# Fitting a helical minibinder to CheY

A tyrosine sits on a helix at the edge of this binding site, offering both a ring to pack against and a hydroxyl for hydrogen bonding. It belongs to the chemotaxis protein CheY from Proteus mirabilis, here the target of a three-helix, 85-residue minibinder. All structures and binding effects described below are computed, and none has been measured.

Target sequence: MNKALVGKKILIIDDEVVFRTMLTEYFSHEKACVYATDNGSQALLLLEEGLRPDLILCDIRMPVMNGPTFLCHLEQRHWSFPVIAISCTDNMAEIDDMLRFGAQDVFLSP

Starting binder: MDEEELEEEKKLFRKAMLFPFSYIEDWLEFAISGNRDPRTWRRLRRDNRGIRRRILRLFREFRSRRGREYQEEFMEDFLKFLRRK

A model of the two together, with the target as the first chain:
């Protein structure tokens, strides 16, 4: 069990049910507090309601509000929550955009 | 299809899926510690990029050699693996 995750708040933003379930189960098993949404707009609502995550895992391509747009909203609100992006593609332009918009890193999902 | 070969590919896929989680755990430990040495963060990012390139090649190979149905089977196998912990 990784002690760094215990009690940490992780916000997951991913519209694919299987992958979102996998992330939720992994981090919950590590005793993190997981909040899962399927788009950036729902994530913004949680943040506006007072959720202060220790880490945001944000998909790049999502319906309603995509990853780059979500990051822009964080910047506009002057919220500095750390973001790690997850991509289902190896499109370097999209990866570079997420890094330019402030993501700490980008990881590939299968 | 050789059943033993398929099981070995599923094990490799599990290892590839676990790398991002391990890095995220290390990153969280760095982020919440009182020690904010920027050299440690830059090293972690650099190390992850090298591993990421290898993982990208592996996933691209899986997608090209296996249809979407087999890719979904590998994902469900990984989910079962997580649930057994």
């Amino acid at each position: 069990m990784n002690k760094a995750l215990v009690g940490k708040k992780i916000l997951i933003i991913d519209d694919e049910v299987v992958f979102r379930t996998m992330l939720t189960e992994y981090f919950s098993h590590e005793k993190a507090c997981v909040y899962a949404t399927d788009n950036g707009s729902q994530a913004l609502l949680l943040l506006e309601e007072g959720l202060r995550p220790d880490l945001i895992l944000c998909d790049i391509r999502m319906p309603v509000m995509n990853g780059p747009t979500f990051l822009c909203h964080l910047e506009q609100r002057h919220w500095s929550f750390p973001v790690i992006a997850i991509s289902c593609t190896d499109n370097m332009a999209e990866i570079d955009d997420m890094l330019r918009f402030g993501a700490q890193d980008v990881f590939l999902s299968p | 299809m050789d059943e033993e070969e398929l099981e070995e590919e599923k094990k490799l896929f599990r290892k590839a899926m676990l790398f991002p989680f391990s890095y995220i755990e290390d990153w969280l430990e760095f982020a919440i510690s009182g020690n904010r040495d920027p050299r440690t963060w830059r090293r972690l990012r650099r190390d992850n990029r090298g591993i990421r390139r290898r993982i990208l090649r592996l996933f691209r190979e899986f997608r090209s050699r296996r249809g979407r149905e087999y890719q979904e089977e590998f994902m469900e196998d990984f989910l079962k693996f997580l649930r057994r912990k």

The binder's first helix lies between that tyrosine, Tyr26, and the target strands bearing Leu55, Leu57 and Phe107. Its second helix follows the target's C-terminal stretch, and its third covers target Met22. Each trial mutates the incumbent, the best binder so far.

## Trial 1: R52T

Binder Arg52, in helix 2, hydrogen-bonds to the backbone of target Val106. With threonine there, computed binding is essentially unchanged, and the incumbent stays. Thr52 rests against target Leu108 while binder Asn48 takes over the backbone bond, which may offset the loss.

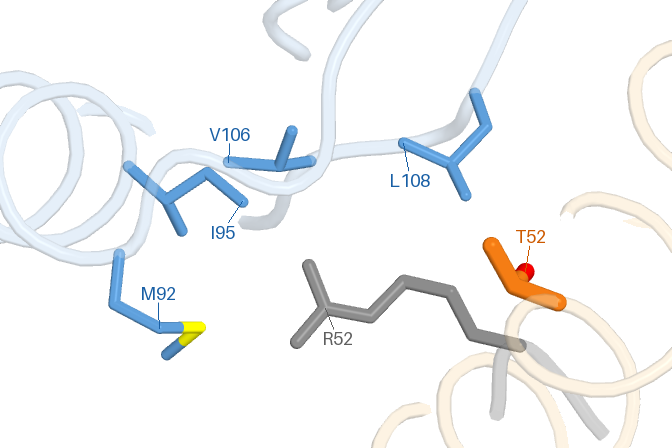
R52T near target Val106 and Leu108, with the old side chain gray, the new one orange and target residues blue. In every panel, a dashed line is a polar contact in that particular model; the text counts only contacts that most of the models share.

## Trial 2: F21Y/R52H/F59Y

Binder Phe21 nestles among target Leu23, Tyr26 and Phe27, Arg52 bonds to target Val106, and Phe59 covers target Leu108 through Pro110. The predicted effect is negative. No reliable binding arrangement emerges, so the cause is uncertain, although burying a new hydroxyl among nonpolar groups could be costly.

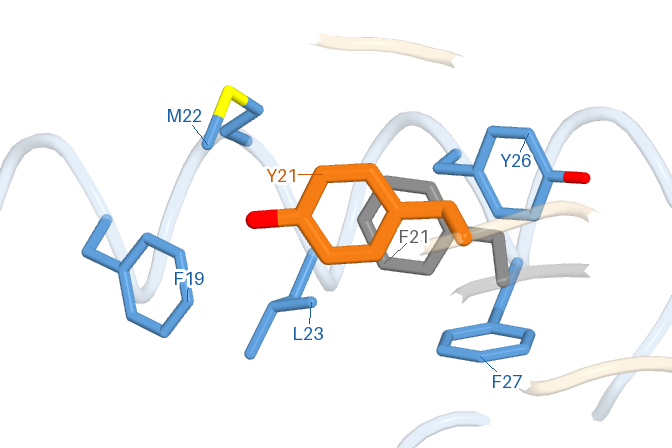
F21Y among target Leu23, Tyr26 and Phe27.

## Trial 3: E29R

This mutation reverses the charge of binder Glu29, which touches target Ala4. The variant scores level with the incumbent and is not kept. Arg29 only grazes target Asn2 and Ala4, suggesting that charge matters little at this edge.

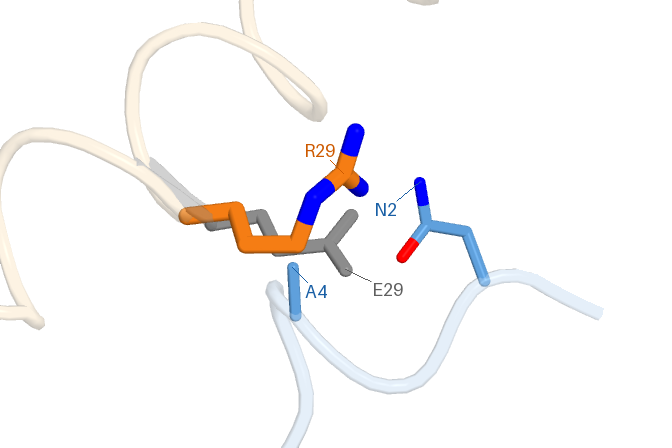
E29R beside target Asn2 and Ala4.

## Trial 4: W41A

Binder Trp41, in helix 2, leans on target Gln104. Trimming it to alanine has a neutral predicted effect, and tryptophan stays. Ala41 makes no lasting target contact, so the ring appears dispensable in this design.

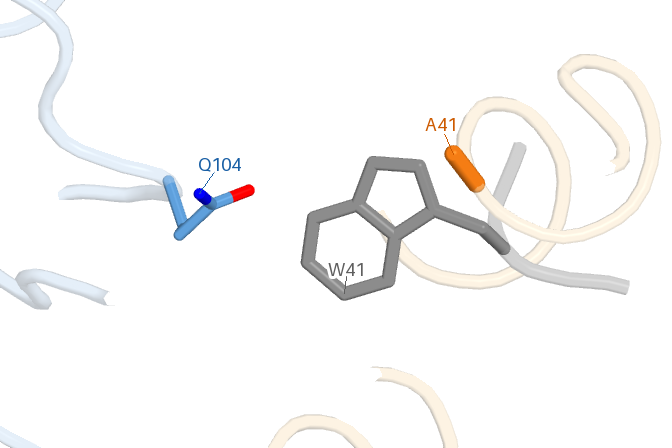
W41A next to target Gln104.

## Trial 5: M17F/R52A/R63I/S64K

Binder Met17 contacts target Phe19, Met22 and Pro110, and Arg52 bonds to target Val106; binder Arg63 and Ser64 have no regular partner. Together the mutations are expected to reduce affinity. The variant cannot be placed with confidence. A rigid ring may fit poorly where methionine flexes, but no mutation is isolated.

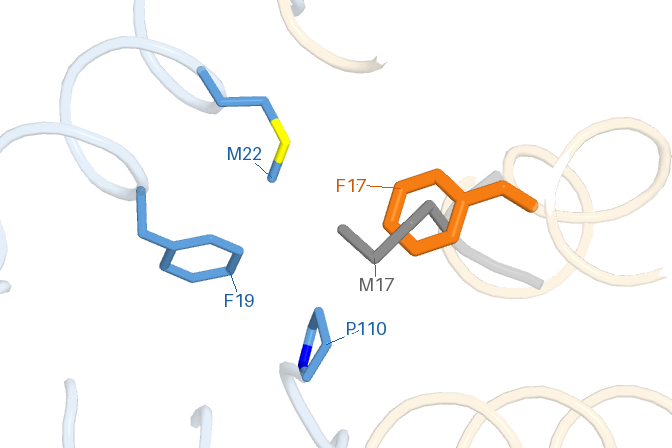
M17F near target Phe19, Met22 and Pro110, with the variant overlaid on the earlier design's pose.

## Trial 6: L82N

Binder Leu82, late in helix 3, lies against target Tyr26. Computed binding goes down with asparagine. The bound geometry is uncertain, but this lone change suggests that the tyrosine ring needs a nonpolar cover that an amide cannot supply.

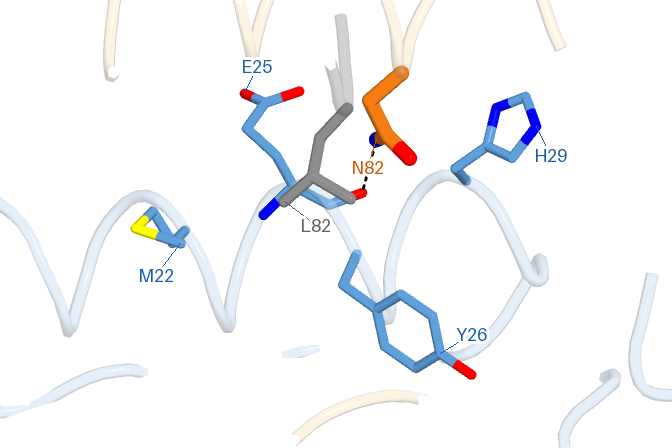
L82N beside target Met22, Glu25, Tyr26 and His29.

## Trial 7: N48Y

Binder Asn48 hydrogen-bonds to target Asp105 and touches Phe107. Tyrosine leaves predicted binding about where it was and is not adopted. It keeps the Phe107 contact without the hydrogen bond, possibly an even trade of polar bonding for aromatic packing.

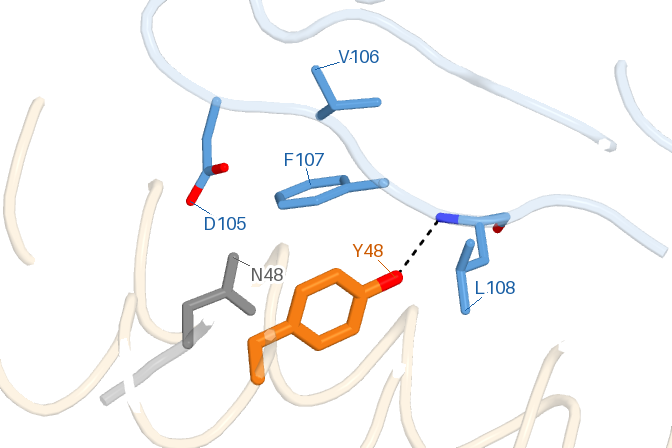
N48Y along target Asp105 through Leu108.

## Trial 8: E25D/E76R/R83V

Binder Glu25 hydrogen-bonds to target Asn2 and Tyr26, Glu76 brushes target Val18, and Arg83 forms a salt bridge with the target's own Glu25. The combination is predicted to diminish binding. It yields no dependable complex. Aspartate may be too short for the hydrogen bonds, and valine cannot form the bridge.

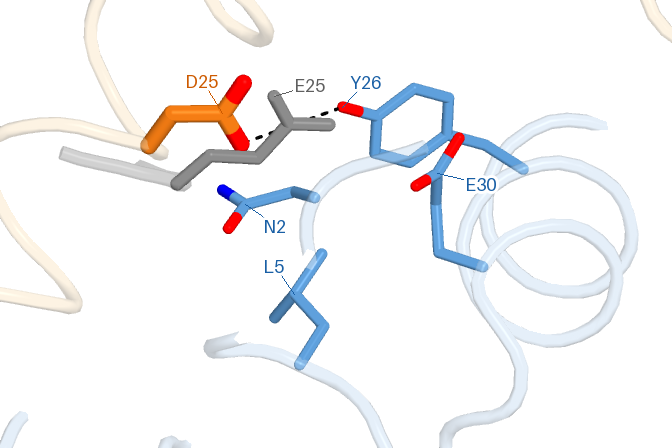
E25D among target Asn2, Leu5, Tyr26 and Glu30.

## Trial 9: L18S/W27F/E29A/L82G

Binder Leu18 skims target Tyr26, which binder Leu82 covers. Trp27 meets target Leu55, Pro82 and Gln104, and Glu29 meets target Ala4. This variant scores below the incumbent, and its placement is unresolved. Losing Leu82 is a plausible contributor, given trial 6.

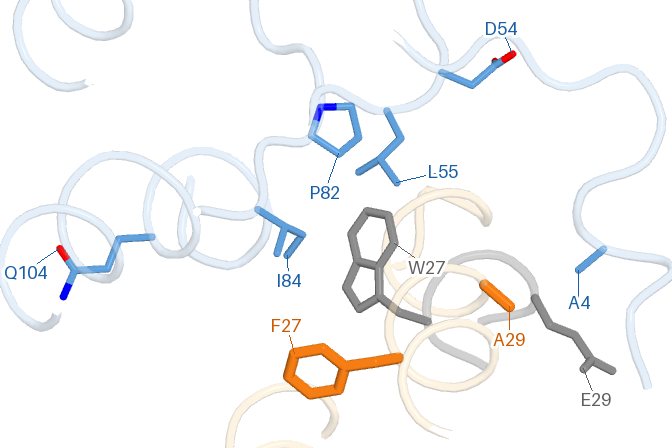
W27F and E29A with target Ala4, Leu55, Pro82 and Gln104.

## Trial 10: P20L/F21M/R52A/Q71K

Binder Pro20 touches target Phe107, and Phe21 sits against target Leu23, Tyr26 and Phe27. Arg52 bonds to target Val106, while binder Gln71 has no stable partner. The predicted effect is positive, making this the new incumbent.

Leu20 spans target Phe19 and Phe107, and Met21 fits against target Met22, Leu23 and Tyr26. Ala52 just reaches target Leu108, while Lys71 pairs with target Glu16 and bonds to the Pro110 backbone. Replacing proline may steady helix 1 while adding nonpolar surface, though the credit cannot be divided.

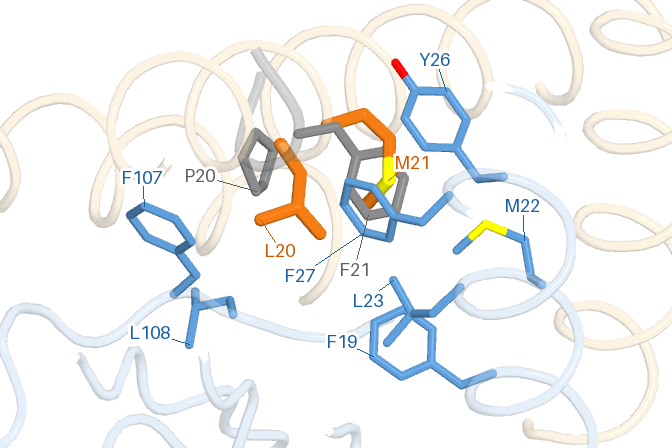
F21M and P20L against target Phe19, Met22, Leu23, Tyr26 and Phe107.

## Trial 11: I24L/W27L/L56R

In the incumbent, Ile24 contacts target Phe27, Leu57 and Phe107, Trp27 contacts target Ile84 and Gln104, and Leu56 lies by target Asp90 and Leu108. Computed binding goes up, and all three mutations carry forward.

Leu24 keeps the same partners, and Leu27 settles against target Ile84, Asp105 and Phe107. Arg56 hydrogen-bonds to the backbones of target Cys88 and Ser109. These polar loops plausibly suit a long hydrogen-bond donor better than leucine.

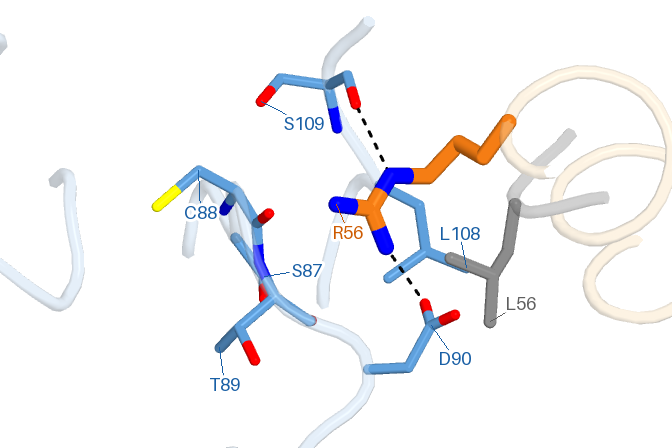
L56R among target Cys88, Thr89, Asp90, Leu108 and Ser109.

## Trial 12: L28P/E29D/L79E

Binder Leu28 sits among target Leu5, Phe27, Leu55 and Leu57. Glu29 bonds to target Asn2, and Leu79 touches target Thr21, Met22 and Glu25. The variant scores far below the incumbent, with no trustworthy bound structure. Proline probably distorts helix 1, and Glu79 would bring a negative charge near target Glu25.

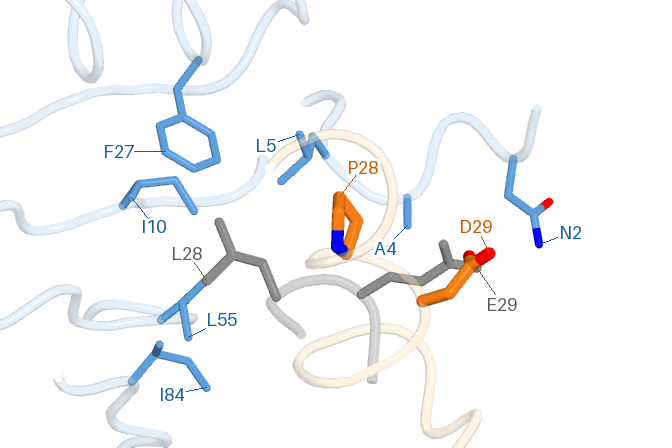
L28P and E29D near target Asn2, Ala4, Leu5, Phe27 and Leu55.

## Trial 13: Y23Q/L28I/A31V

Binder Tyr23 leans on target Phe107, Leu28 occupies the same nonpolar cluster, and Ala31 scarcely reaches target Pro82 and Ile84. These mutations are expected to enhance affinity and join the incumbent.

Val31 engages target Leu55, Ile84 and Gln104, Ile28 retains leucine's partners, and Gln23 largely releases target Phe107. Better filling of space at position 31 is a reasonable explanation, although it is not tested alone.

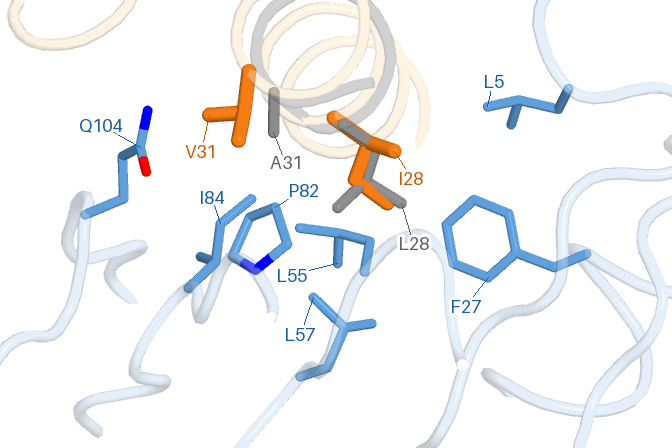
L28I and A31V with target Leu5, Phe27, Leu55, Leu57 and Ile84.

## Trial 14: L24W/R53L/R83K

Binder Leu24 contacts target Phe27, Leu57 and Phe107, while Arg53 and Arg83 form salt bridges to target Asp90 and Glu25, respectively. Computed binding goes down. Both bridges disappear, and although Trp24 reaches target Phe19, Leu23 and Ile86, binder Leu20, Leu27 and Ile28 each lose packing. Crowding by the large ring, the missing charge pairs, or both may be responsible.

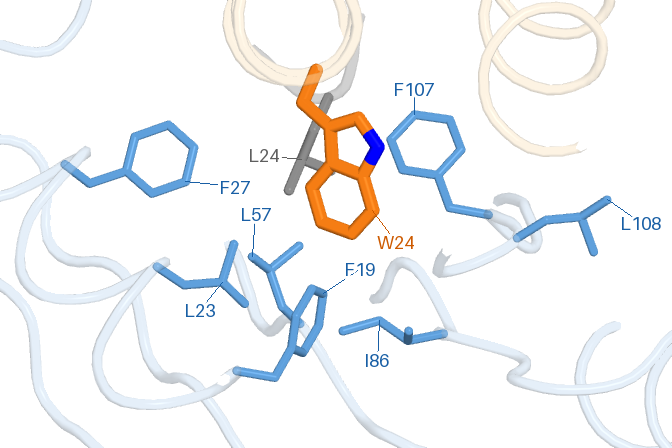
L24W among target Phe19, Leu23, Phe27, Leu57, Ile86 and Phe107.

## Trial 15: R36Y

Arg36 lies in a binder loop, without persistent target contact. Tyrosine here is predicted to diminish binding. Tyr36 touches target Gln104 and hydrogen-bonds to Asp105, while binder Ile28 loses target Leu5. These contacts do not clearly explain the decline.

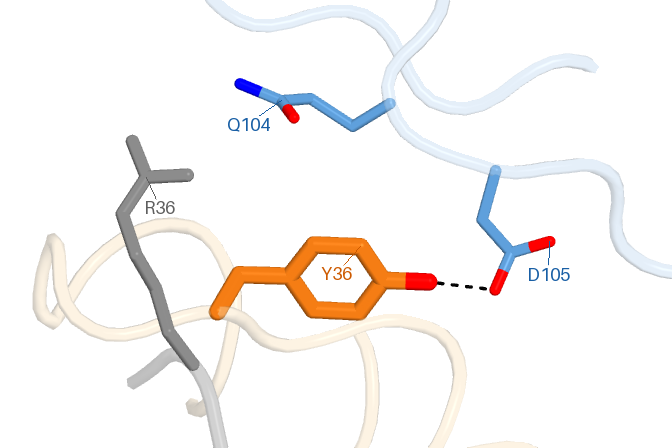
R36Y beside target Gln104 and Asp105.

## Trial 16: S22E

Binder Ser22 makes glancing contact with target Tyr26. Glutamate produces no clear shift in computed binding, so serine remains. Glu22 is equally peripheral, which probably explains the tolerance.

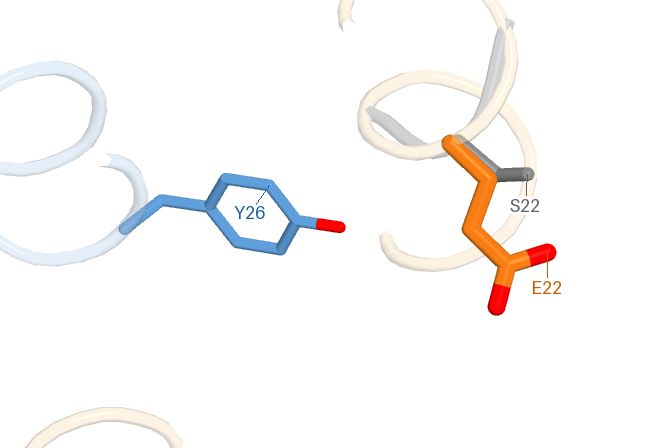
S22E next to target Tyr26.

## Trial 17: L79I

Binder Leu79, in helix 3, now rests on target Thr21. Its isomer isoleucine is predicted to boost binding and is retained. Ile79 contacts target Val18, Thr21 and Met22, and binder Met17 and Met75 also close onto Met22. Branching nearer the backbone seems to seat helix 3 better against the target helix.

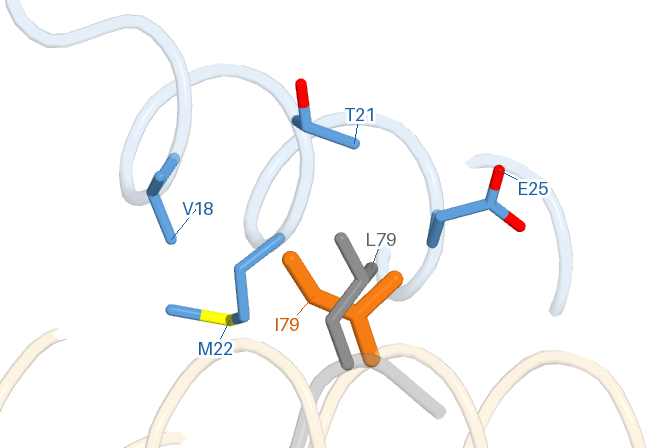
L79I against target Val18, Thr21, Met22 and Glu25.

## Trial 18: L27V/K71D/M75S/F78L

Binder Leu27 meets target Ile84, Asp105 and Phe107, and Lys71 now only brushes target Pro110. Met75 covers target Val18 and Met22, and Phe78 also touches Met22. The predicted effect is negative, so the incumbent stands.

Val27 and Leu78 keep their partners, but Ser75 hardly reaches the target and Asp71 disengages. Thinner nonpolar coverage around target Met22 is a likely contributor.

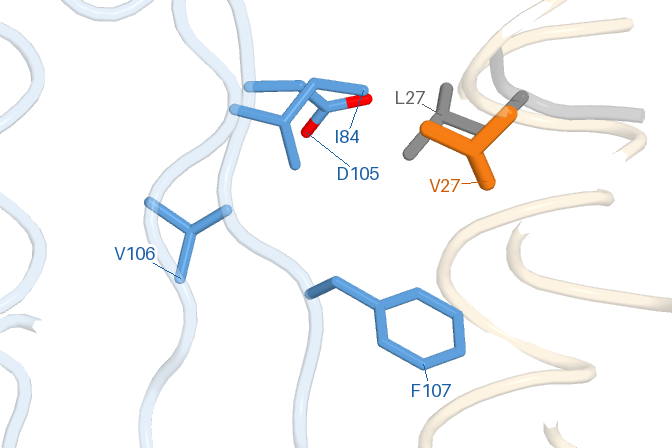
L27V near target Ile84, Asp105 and Phe107.

## The resulting design

The best design is the incumbent from trial 17, carrying P20L/F21M/Y23Q/I24L/W27L/L28I/A31V/R52A/L56R/Q71K/L79I. Its predicted binding is far above that of the start, and its interface is modelled with confidence.

Final binder: MDEEELEEEKKLFRKAMLFLMSQLEDLIEFVISGNRDPRTWRRLRRDNRGIARRIRRLFREFRSRRGREYKEEFMEDFIKFLRRK

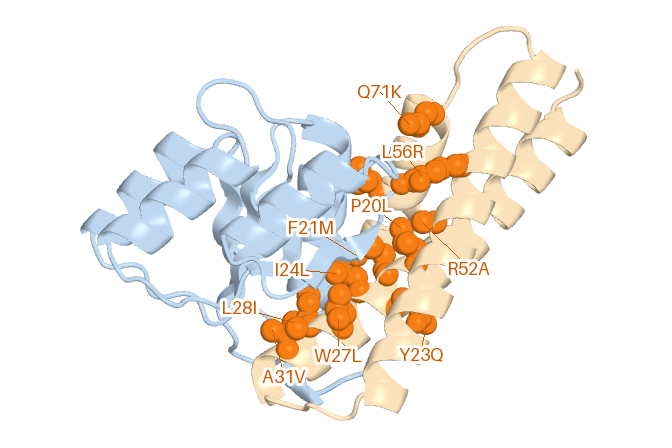
The final complex, with the target pale blue, the binder pale orange and side chains that differ from the start as orange spheres.

## What this target wants from a binder

The predictions favor a stripe of moderately sized nonpolar side chains on helix 1. Binder Leu20, Met21, Leu24, Leu27, Ile28 and Val31 cover the surface around target Phe27, Leu55, Leu57, Ile84 and Phe107. These residues arrive in groups, so the pattern is better supported than any one choice. On helix 3, the predictions favor nonpolar Met75, Phe78, Ile79 and Leu82 over target Val18, Met22 and Tyr26, with single mutations supporting positions 79 and 82.

At the rim, the favored design uses long polar side chains. Binder Glu25 bonds to target Asn2 and Tyr26, Arg53 and Arg56 engage the loop containing target Asp90, Arg45 pairs with target Asp105, and Arg83 with target Glu25. Binder positions 22, 29, 41, 48 and 52 tolerate the single substitutions tried.

The predictions disfavor asparagine at binder position 82 and tyrosine at 36. They also disfavor combinations that put proline or bulkier rings into the contact face of helix 1, remove rim salt bridges, or make the nonpolar face of helix 3 polar.